# An antibody Fv against a PemK/MazF family toxin

The surface covered by this antibody Fv consisted mainly of two loops and a neighbouring stretch of strand. One loop offered a tyrosine and a lysine, the other an arginine, and the strand a small nonpolar patch. They belonged to a type II toxin-antitoxin system PemK/MazF family toxin from Acetobacteraceae.

Target sequence: MRRGDIVLIADRGGGDYAGKPRPAVIVQSELFPETNSITLCLLTTHMSGAPLLRVAVEPGERSGLRNTSHIQIEKLTTIRRDRVAATIGRISTEESLALNRSLAVFLGFG

Starting design: VH: EVQLVESGGNLVQPGGSLRLSCEVSGFTVSENFMSWVRQAPGQGLEWLSIILENGKKSYAESVKDRFTISRPDSKNTLYLQMNSLRAEDTGTYFCARIKVRDVLWMDVWGQGTTVTVSS VL: DIQMTQSPSSLSASVGDRVTITCQASQDIEDNLNWYQQKPGKAPKLLIYGADFLHTGVSSKFSGSGSGTHFTLTISSLQPEDIATYYCQQMSLFPASFGGGTKVEIK

Structure prediction before any mutation:
């Protein structure tokens, strides 16, 4: 798993679980492979009126998405690595640059 | 060529056990989501179980604690261990590959194997 | 768990007719709805995934629509080879579930 991977995350860890996996983008640096957790942002197809907190990701074979989806910058989430169910694609270089800019603004980096 | 072939269907008595196999060619079982679906004679489709790429599993309530889905790493084969079988478990059992994107669907199915549970 | 209610349970139509089958989910499943065709004695075959995406190799006479809780499958011009049972399926939440099926026949 690398920064920019588009993954599906499970709602619950362990053996049996009840939820459908949800798409997310890995935002954690590759320099920290030894952590038992991983930090990511959720993807959504909804524009809920917060467009500055949304980074568009194009659908297609590279991303593994059917529809244009948006990285939810404010939904930065740390989960256990074993909740990552699959890797379905990656974001583009342009999308990664937009992600970097949006995270820097959101997190207050000057 | 992608292909799934189920086997192991048989006549068994209530309370008995049976293990179904799904041999796969054209892709790697452990790199995919895989599922079992059954169909009672003259009835509709019933989803039974899924195993995810990371090995996590889920079951329909009707078979939970009696059925176990597995995919040993040494084989390119999906299994369904069925214990404490009942008459209502009679039917045709299909394995299916699940295509995984931001939605999930069963893109390839086997032809099925028939299980009959009667005394 | 999510219940899928499919209607009608059976229908009979003439060759060339437009046929519509509906499927209703007990809660919002967005577009996580698939359609399968099963001919007698055969395994199911995928037609439509994600509510309205046509699977590769499937005839364009099949189309899907809907989102949320109400979905339709349309056969634009019914032919003898379309005699089958059609199933909707949600994969929004596990356990996944199928509709009860719609058996389509020619008059």
């Amino acid at each position: 798993m690398r920064r920019g991977d588009i993954v599906l995350i499970a709602d619950r860890g362990g053996g049996d679980y009840a939820g459908k996996p949800r798409p997310a983008v890995i935002v954690q640096s590759e320099l920290f492979p030894e952590t038992n957790s991983i930090t990511l942002c959720l993807l959504t197809t909804h524009m809920s009126g917060a467009p500055l907190l949304r980074v568009a990701v194009e659908p297609g074979e590279r991303s593994g998405l059917r529809n244009t989806s948006h990285i939810q910058i404010e939904k930065l989430t740390t989960i256990r690595r074993d909740r990552v169910a699959a890797t379905i694609g990656r974001i583009s270089t342009e999308e990664s640059l937009a992600l970097n800019r949006s995270l820097a603004v959101f997190l207050g980096f000057g | 060529e992608v292909q799934l072939v189920e086997s192991g269907g048989n006549l068994v008595q209530p309370g008995g056990s049976l293990r179904l196999s799904c041999e796969v060619s054209g892709f790697t079982v452990s790199e995919n989501f895989m599922s079992w679906v059954r169909q009672a004679p003259g009835q509709g489709l019933e989803w039974l179980s899924i195993i995810l790429e990371n090995g996590k599993k889920s079951y329909a309530e009707s078979v939970k604690d009696r059925f176990t889905i597995s995919r040993p790493d040494s084989k390119n084969t999906l299994y369904l261990q069925m214990n404490s079988l009942r008459a209502e478990d009679t039917g045709t059992y299909f394995c299916a590959r699940i295509k995984v994107r931001d939605v999930l669907w069963m893109d390839v199915w086997g032809q099925g194997t028939t299980v009959t549970v009667s005394s | 768990d999510i219940q899928m209610t499919q209607s009608p349970s059976s229908l009979s139509a003439s060759v060339g007719d437009r046929v519509t089958i509906t499927c209703q989910a007990s809660q919002d499943i967005e577009d996580n709805l698939n359609w399968y065709q099963q001919k007698p004695g055969k395994a199911p075959k995928l037609l439509i995934y994600g509510a309205d995406f046509l699977h590769t190799g499937v005839s364009s006479k099949f189309s899907g629509s809907g989102s949320g809780t109400h979905f339709t499958l349309t056969i634009s011009s019914l032919q003898p080879e379309d005699i089958a049972t059609y199933y909707c399926q949600q994969m929004s939440l596990f356990p996944a579930s199928f509709g009860g099926g719609t058996k389509v026949e020619i008059k």

All structures here were computed, and every effect on binding is a prediction drawn from them, not a measurement. Residues are numbered sequentially along each chain, without an antibody numbering scheme.

At the start, heavy F33 and N54 met the region around target A85, while heavy L52, heavy S58 and light F94 gathered around target Y17. Heavy CDR3 and several light-chain residues surrounded target R66. Each round applied its edits to the incumbent, the best design up to that point.

## Heavy CDR2, light CDR3 and the target Y17 loop

In round 1, heavy N54I + light G50R ranked lower than the starting design. Heavy N54 had hydrogen-bonded to the backbone of target D82 and V84, and the backbone of light G50 to target R66. Isoleucine has no side-chain amide to make such bonds, and a new arginine might crowd or repel the target's own. Both explanations were inferences, since the variant could not be placed reliably on the target.

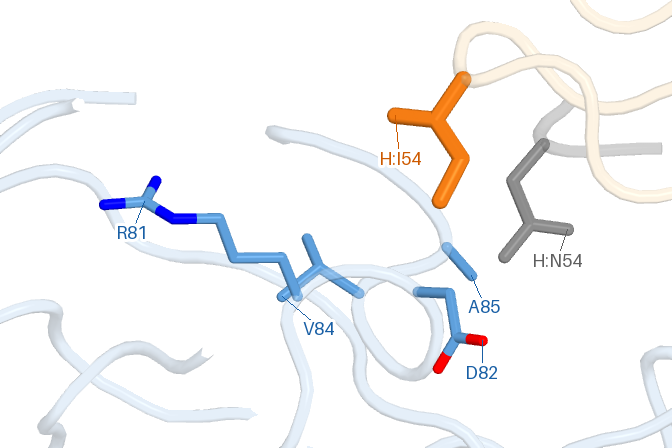
Heavy N54I beside target R81, D82, V84 and A85, with the old side chain gray, the new one orange and the target's residues blue. Only one of the repeated predictions is pictured each time, with dashes for its possible hydrogen bonds; only those that persist from model to model count as bonds in the text.

Round 2, heavy N54V + heavy S58Y + heavy R101S, was predicted to impair binding, so the starting design stayed. The edits removed the amide of heavy N54, the serine hydroxyl bonded to the backbone of target Y17, and the long side chain lying against target G64. No dependable complex emerged to show which loss mattered.

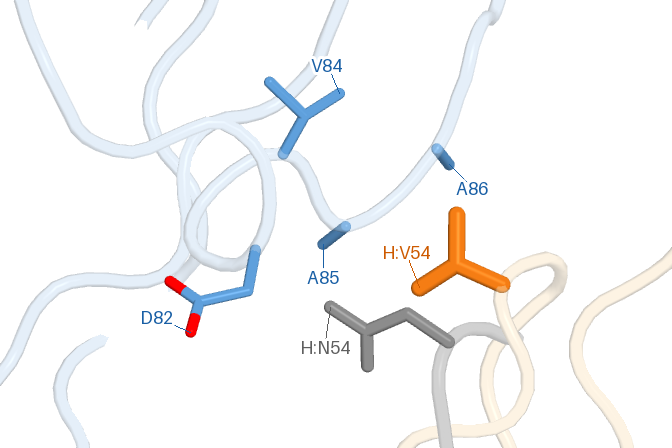
Heavy N54V near target D82, V84, A85 and A86.

With heavy S58Y + light S92G + light L93S in round 3, the modelled interface improved, and this design became the incumbent. Heavy Y58 lay against target Y17, exchanging the serine's hydrogen bond for contact between aromatic residues. Light G92 skimmed target Y17 and G19 to P21, while light S93, like the leucine before it, only brushed target A18 and G19.

Elsewhere, heavy L52 lost its packing with target Y17, heavy V100 loosened from target L8, and the backbone of heavy D102 gave up its bond to target K20. The new ring and a slimmer light CDR3 may have let the target loop settle differently, but no edit could be credited alone.

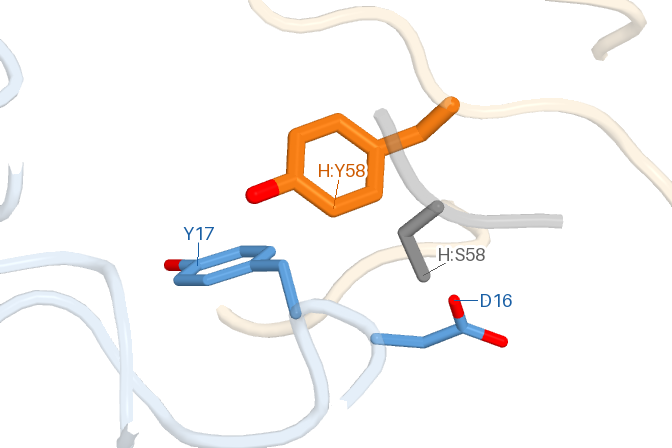
Heavy S58Y next to target D16 and Y17.

In round 4, light S93H + light F94V scored below the new incumbent. Light S93 had sat at the fringe of target A18 and G19, and light F94 had rested against target Y17. The variant's placement was uncertain, but valine plausibly lacked the reach of the phenyl ring, and histidine added bulk close to the target loop.

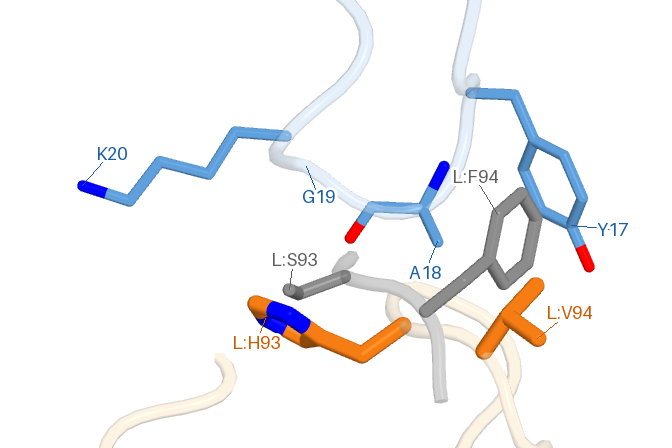
Light S93H + light F94V with target Y17, A18, G19 and K20.

## Around target R66 and the aromatic contacts

Light D31E, in round 5, ranked about level with the incumbent and was not kept. Glutamate preserved the salt bridge to target R66 and added some packing against it. Light D52 also gained a salt bridge to that arginine, and light S93 closed on target Y17. Either acid seemed to serve, and the extra contacts brought no clear predicted benefit.

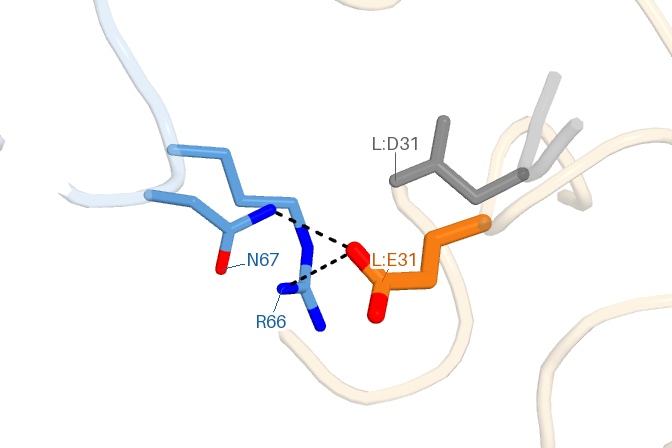
Light D31E beside target R66 and N67.

Round 6 made the single edit heavy F33Y, and the modelled interface deteriorated sharply. The phenylalanine had covered target A85 and A86 on the strand. Tyrosine adds only a hydroxyl, but that group needs room and a hydrogen-bond partner, which a close fit against alanines may not provide. The model gave no trustworthy arrangement in which to check this.

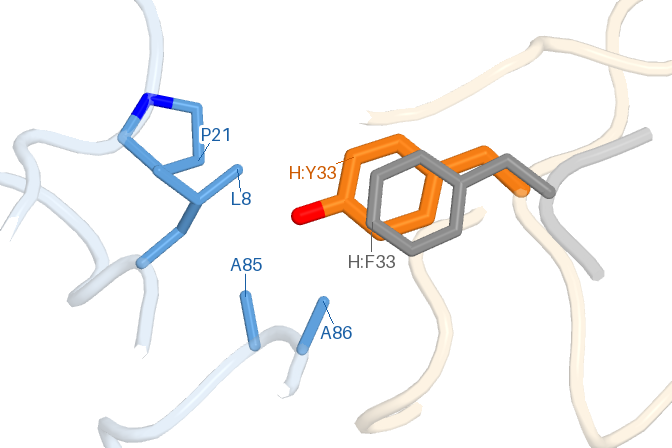
Heavy F33Y among target L8, P21, A85 and A86.

The round 7 design, heavy Y58R + heavy V103L + light F53L, was expected to be a much weaker binder. Heavy Y58 had contacted target Y17, while heavy V103 and light F53 had flanked target R66. Losing aromatic faces and enlarging the valine could have disturbed the fit to both target loops, though the new contacts could not be established.

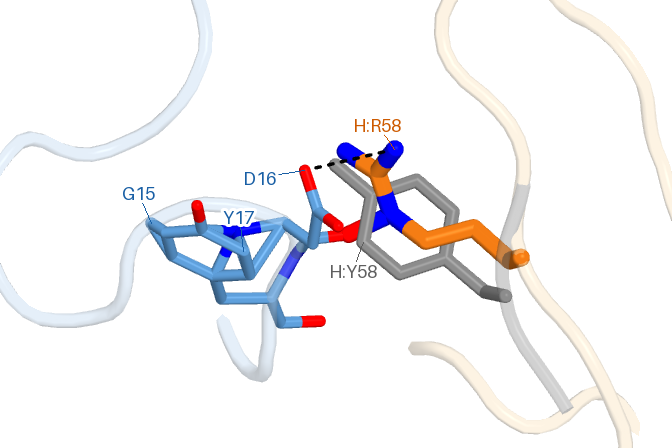
Heavy Y58R near target G15, D16 and Y17.

Light F94Y alone, in round 8, scored far below the incumbent. The phenyl ring had leaned on target Y17, and with tyrosine the Fv found no convincing position. Read alongside the valine of round 4, this suggested a site suited to a full ring without a polar tip.

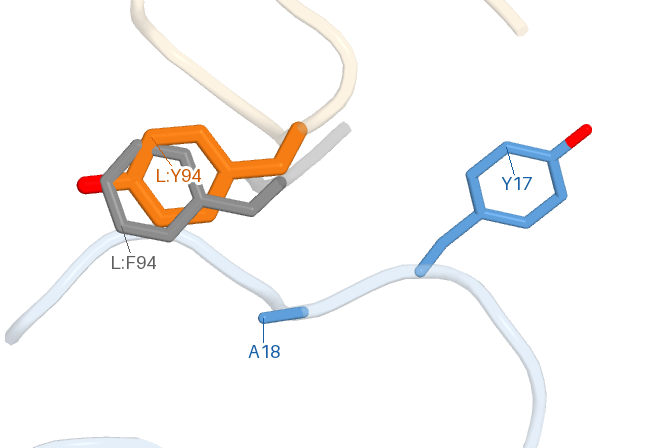
Light F94Y beside target Y17 and A18.

Round 9 combined heavy V100I + light E30R + light F94Y and ranked far lower. Heavy V100 had only grazed target L8, A86 and I88, whereas light E30 had formed a salt bridge with target R22 that arginine could not keep. The resulting geometry was unclear. Because light F94Y had caused a large drop alone, the round said little about its companions.

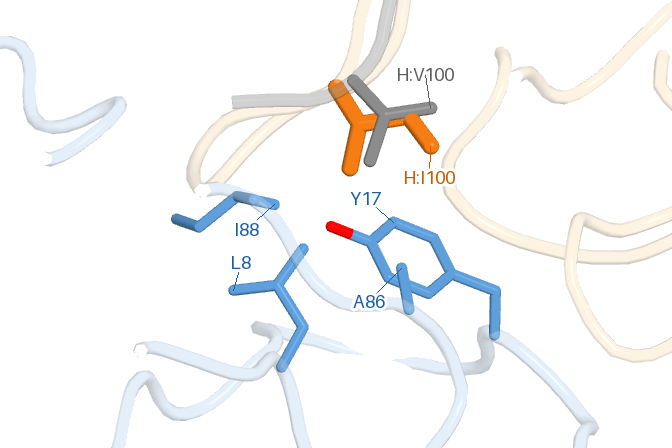
Heavy V100I with target L8, Y17, A86 and I88.

In round 10, light Y49F + light F94Y was predicted to impair binding severely. Light Y49, a framework residue, had lain alongside target R66, and light F94 against target Y17. With no reliable complex to inspect, any effect of removing the framework hydroxyl was masked by light F94Y.

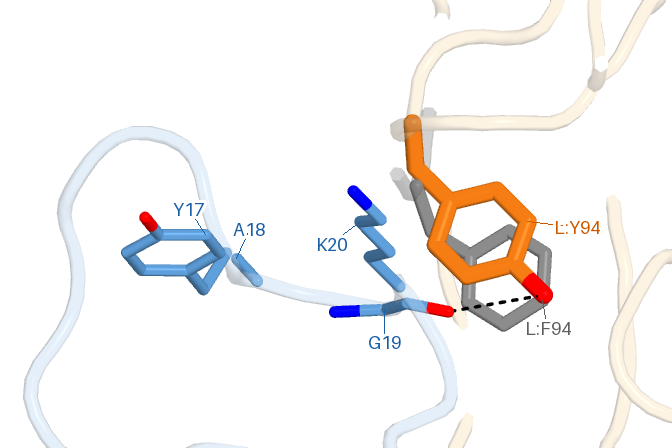
Light F94Y near target Y17, A18, G19 and K20.

## Target K20 and the heavy-chain contacts

Light N32Y + light A96S, in round 11, scored above the incumbent from round 3 and replaced it. Light N32 had bonded to target K20 in the starting design but by now had no stable partner. Tyrosine restored contact with that lysine, whose long hydrocarbon stem and charged tip both suit an aromatic ring. Light position 96 made no lasting target contact before or after. The tyrosine was thus the more visible explanation, although an indirect effect of serine remained possible.

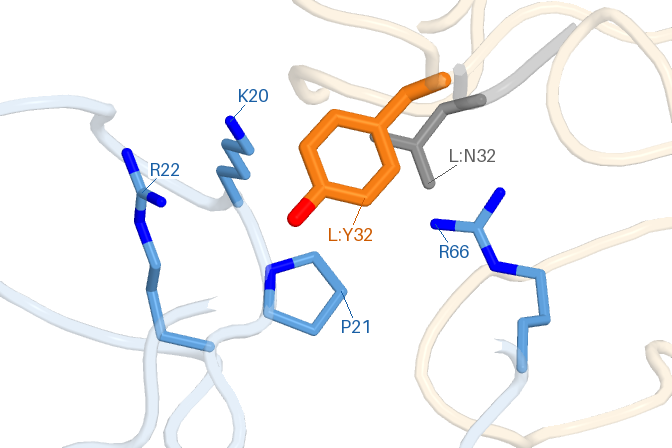
Light N32Y among target K20, P21, R22 and R66.

Under heavy Y58K + heavy R101V in round 12, the modelled interface deteriorated badly. Heavy R101 had stretched along target G64, which a short, branched valine might not reach. Heavy Y58 had no persistent target contact in this incumbent, so contacts did not explain any cost of replacing it. The variant's own binding geometry was unresolved.

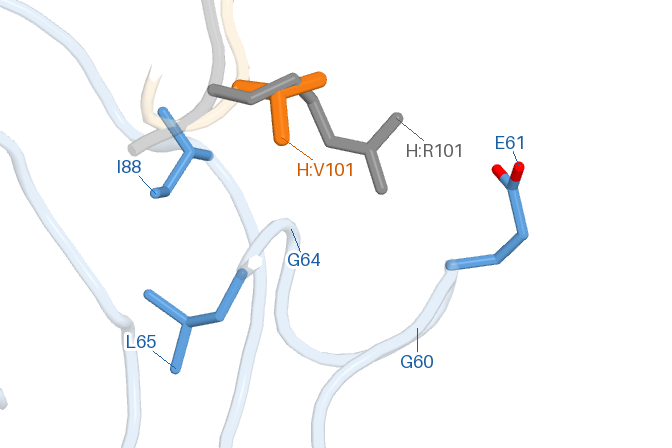
Heavy R101V near target E61, G64, L65 and I88.

Round 13, heavy E53K + light S93T, ranked lower. Heavy position 53 stayed peripheral, its faint contact shifting from target A86 to A85, while threonine met target A18 more closely than serine had. These contacts did not account for the decline, and the charge reversal was only one possible cause.

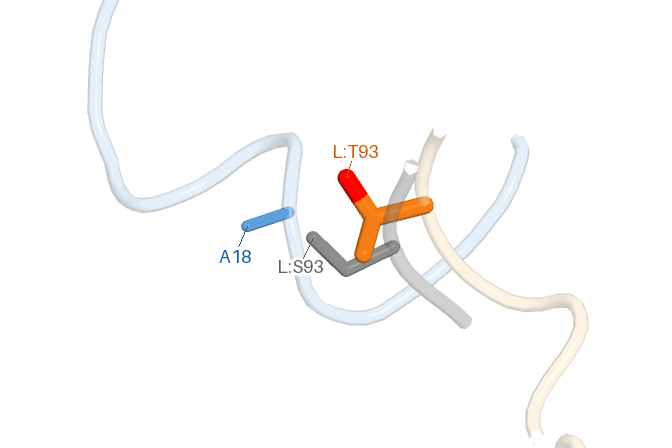
Light S93T beside target A18.

Heavy N54I + light G50R + light F94M, in round 14, was expected to be a far weaker binder. By then heavy N54 only skirted target V84 and A85, and light F94 only brushed target A18, but the backbone of light G50 still bonded to target R66. As in round 1, which shared the first two edits, no credible placement resulted. Crowding or repulsion near the target arginine was again plausible but not isolated.

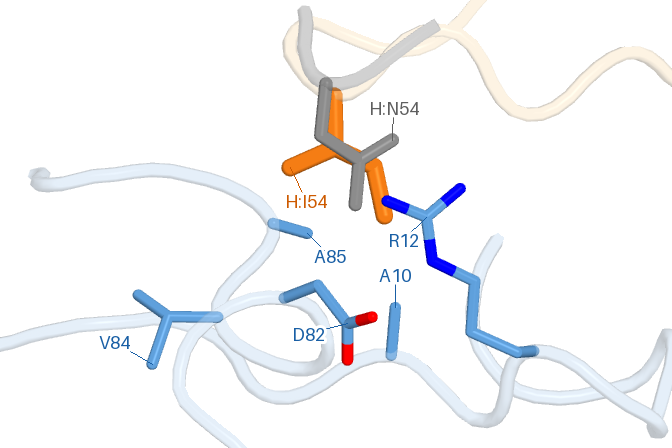
Heavy N54I with target A10, R12, D82, V84 and A85.

In round 15, heavy E53K + light F53S + light G92A scored below the incumbent. Light A92 gained a backbone-to-backbone hydrogen bond with target K20, and heavy Y58 returned to target Y17. However, light S53 scarcely reached target R66, which phenylalanine had covered, and heavy K53 remained marginal near target A85. The lost ring, or the lysine shared with round 13, may have outweighed the gains.

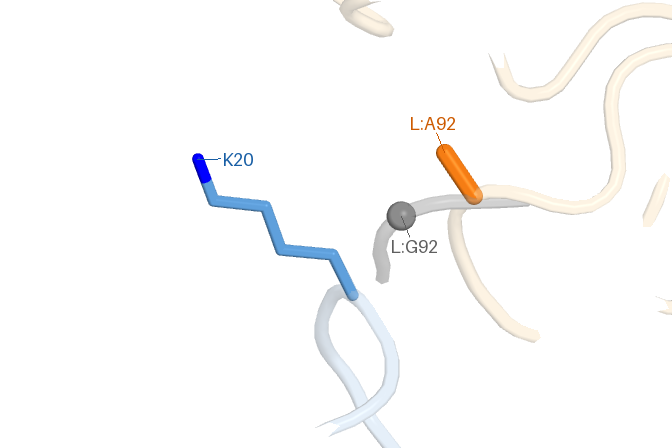
Light G92A next to target K20.

Round 16 introduced heavy E53I + heavy R101L + heavy V103E, which was predicted to impair binding greatly. The original residues had lightly touched target A86, lain against target G64 and flanked target R66, respectively. Glutamate near arginine can look attractive, but heavy D102 and light D31 were already nearby, so another acid may have been poorly accommodated. Without a settled structure, the cause stayed open.

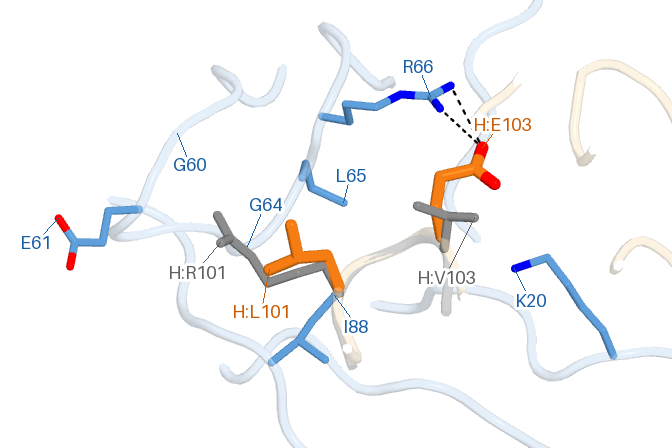
Heavy R101L + heavy V103E among target K20, G64, L65 and R66.

## The loop edges at target D16 and N67

Light P95L, in round 17, was predicted to improve binding and gave the new incumbent. Proline had made no consistent target contact, and leucine only grazed target D16 and A18. The larger changes lay elsewhere: heavy Y58 settled against target A18, light F94 reached target P21, and framework residue heavy K64 formed a salt bridge with target D16. Because proline restricts the backbone, replacing it may have let light CDR3 and the adjacent target loop rearrange.

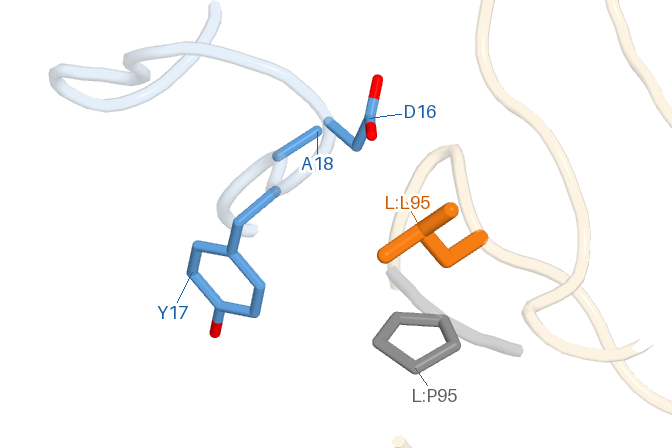
Light P95L near target D16, Y17 and A18.

In round 18, heavy E53R + heavy Y58S + light F53Y left the ranking essentially unchanged, and the incumbent stayed. Heavy R53 turned a marginal contact into a hydrogen bond to the backbone of target T87. Light Y53 kept a ring against target R66 and bonded to target N67, while heavy L52, N54 and K56 engaged target Y17. In exchange, heavy S58 lost the tyrosine's contact with target A18, only skimming target D16, and heavy F33 eased off target A85. Gains and losses apparently balanced.

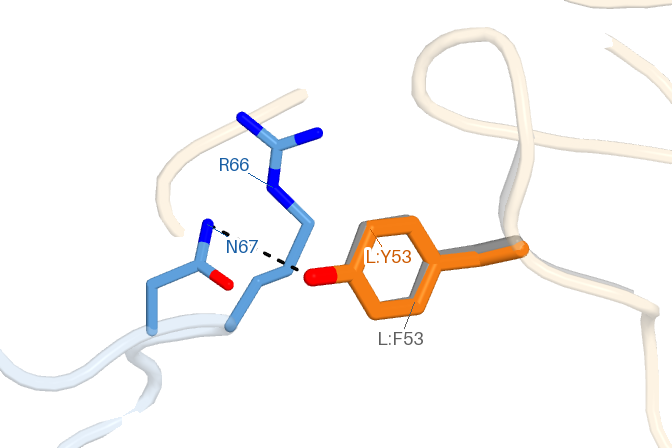
Light F53Y beside target R66 and N67.

## The whole interface

The best design overall came from round 17 and carried heavy S58Y + light N32Y + light S92G + light L93S + light P95L + light A96S. It ranked far higher than the start, although its interface was predicted with only moderate confidence.

Final design: VH: EVQLVESGGNLVQPGGSLRLSCEVSGFTVSENFMSWVRQAPGQGLEWLSIILENGKKYYAESVKDRFTISRPDSKNTLYLQMNSLRAEDTGTYFCARIKVRDVLWMDVWGQGTTVTVSS VL: DIQMTQSPSSLSASVGDRVTITCQASQDIEDYLNWYQQKPGKAPKLLIYGADFLHTGVSSKFSGSGSGTHFTLTISSLQPEDIATYYCQQMGSFLSSFGGGTKVEIK

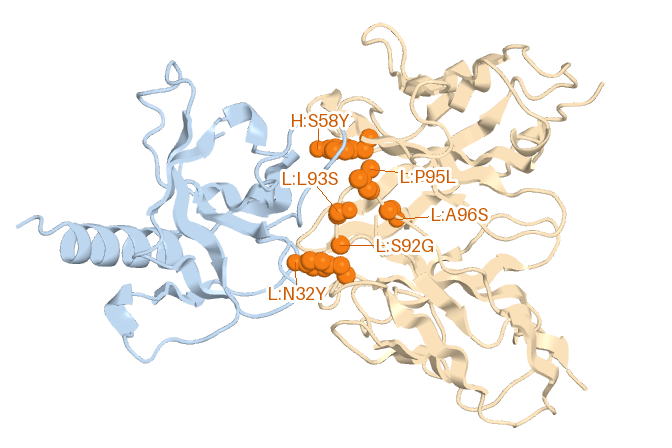
The whole final complex, with the target pale blue, the binder pale orange and the side chains that differ from the start shown as orange spheres.

The predictions favored enclosing target R66 with both charge and nonpolar surface. Heavy D102 and light D31 supplied salt bridges, and glutamate served about equally at the light position. Heavy V103, light Y49 and light F53 formed the walls, with tyrosine also tolerated at light 53 in one combination. Light G50 offered a backbone hydrogen bond, and the long side chain of heavy R101 lay against nearby target G64.

At the other target loop, the favored designs placed an aromatic residue at light 32 and an acid at light 30 against target K20. Heavy Y58 and light F94 covered target A18, and heavy K64 paired with target D16. Leucine was preferred to proline at light 95, while small residues at light 92 and 93 were supported only in combination. By the strand, heavy F33 covered target A85 and A86, and the amide of heavy N54 bonded to the backbone of target V84.

The clearest thing to avoid was tyrosine in place of phenylalanine at heavy 33 or light 94, since either edit alone brought a large predicted loss. More tentatively, because these edits never came alone, the predictions disfavored branched nonpolar residues at heavy 54, shorter side chains at heavy 101, lysine at heavy 53, positive charge at heavy 58 or light 50, and loss of the ring at light 53.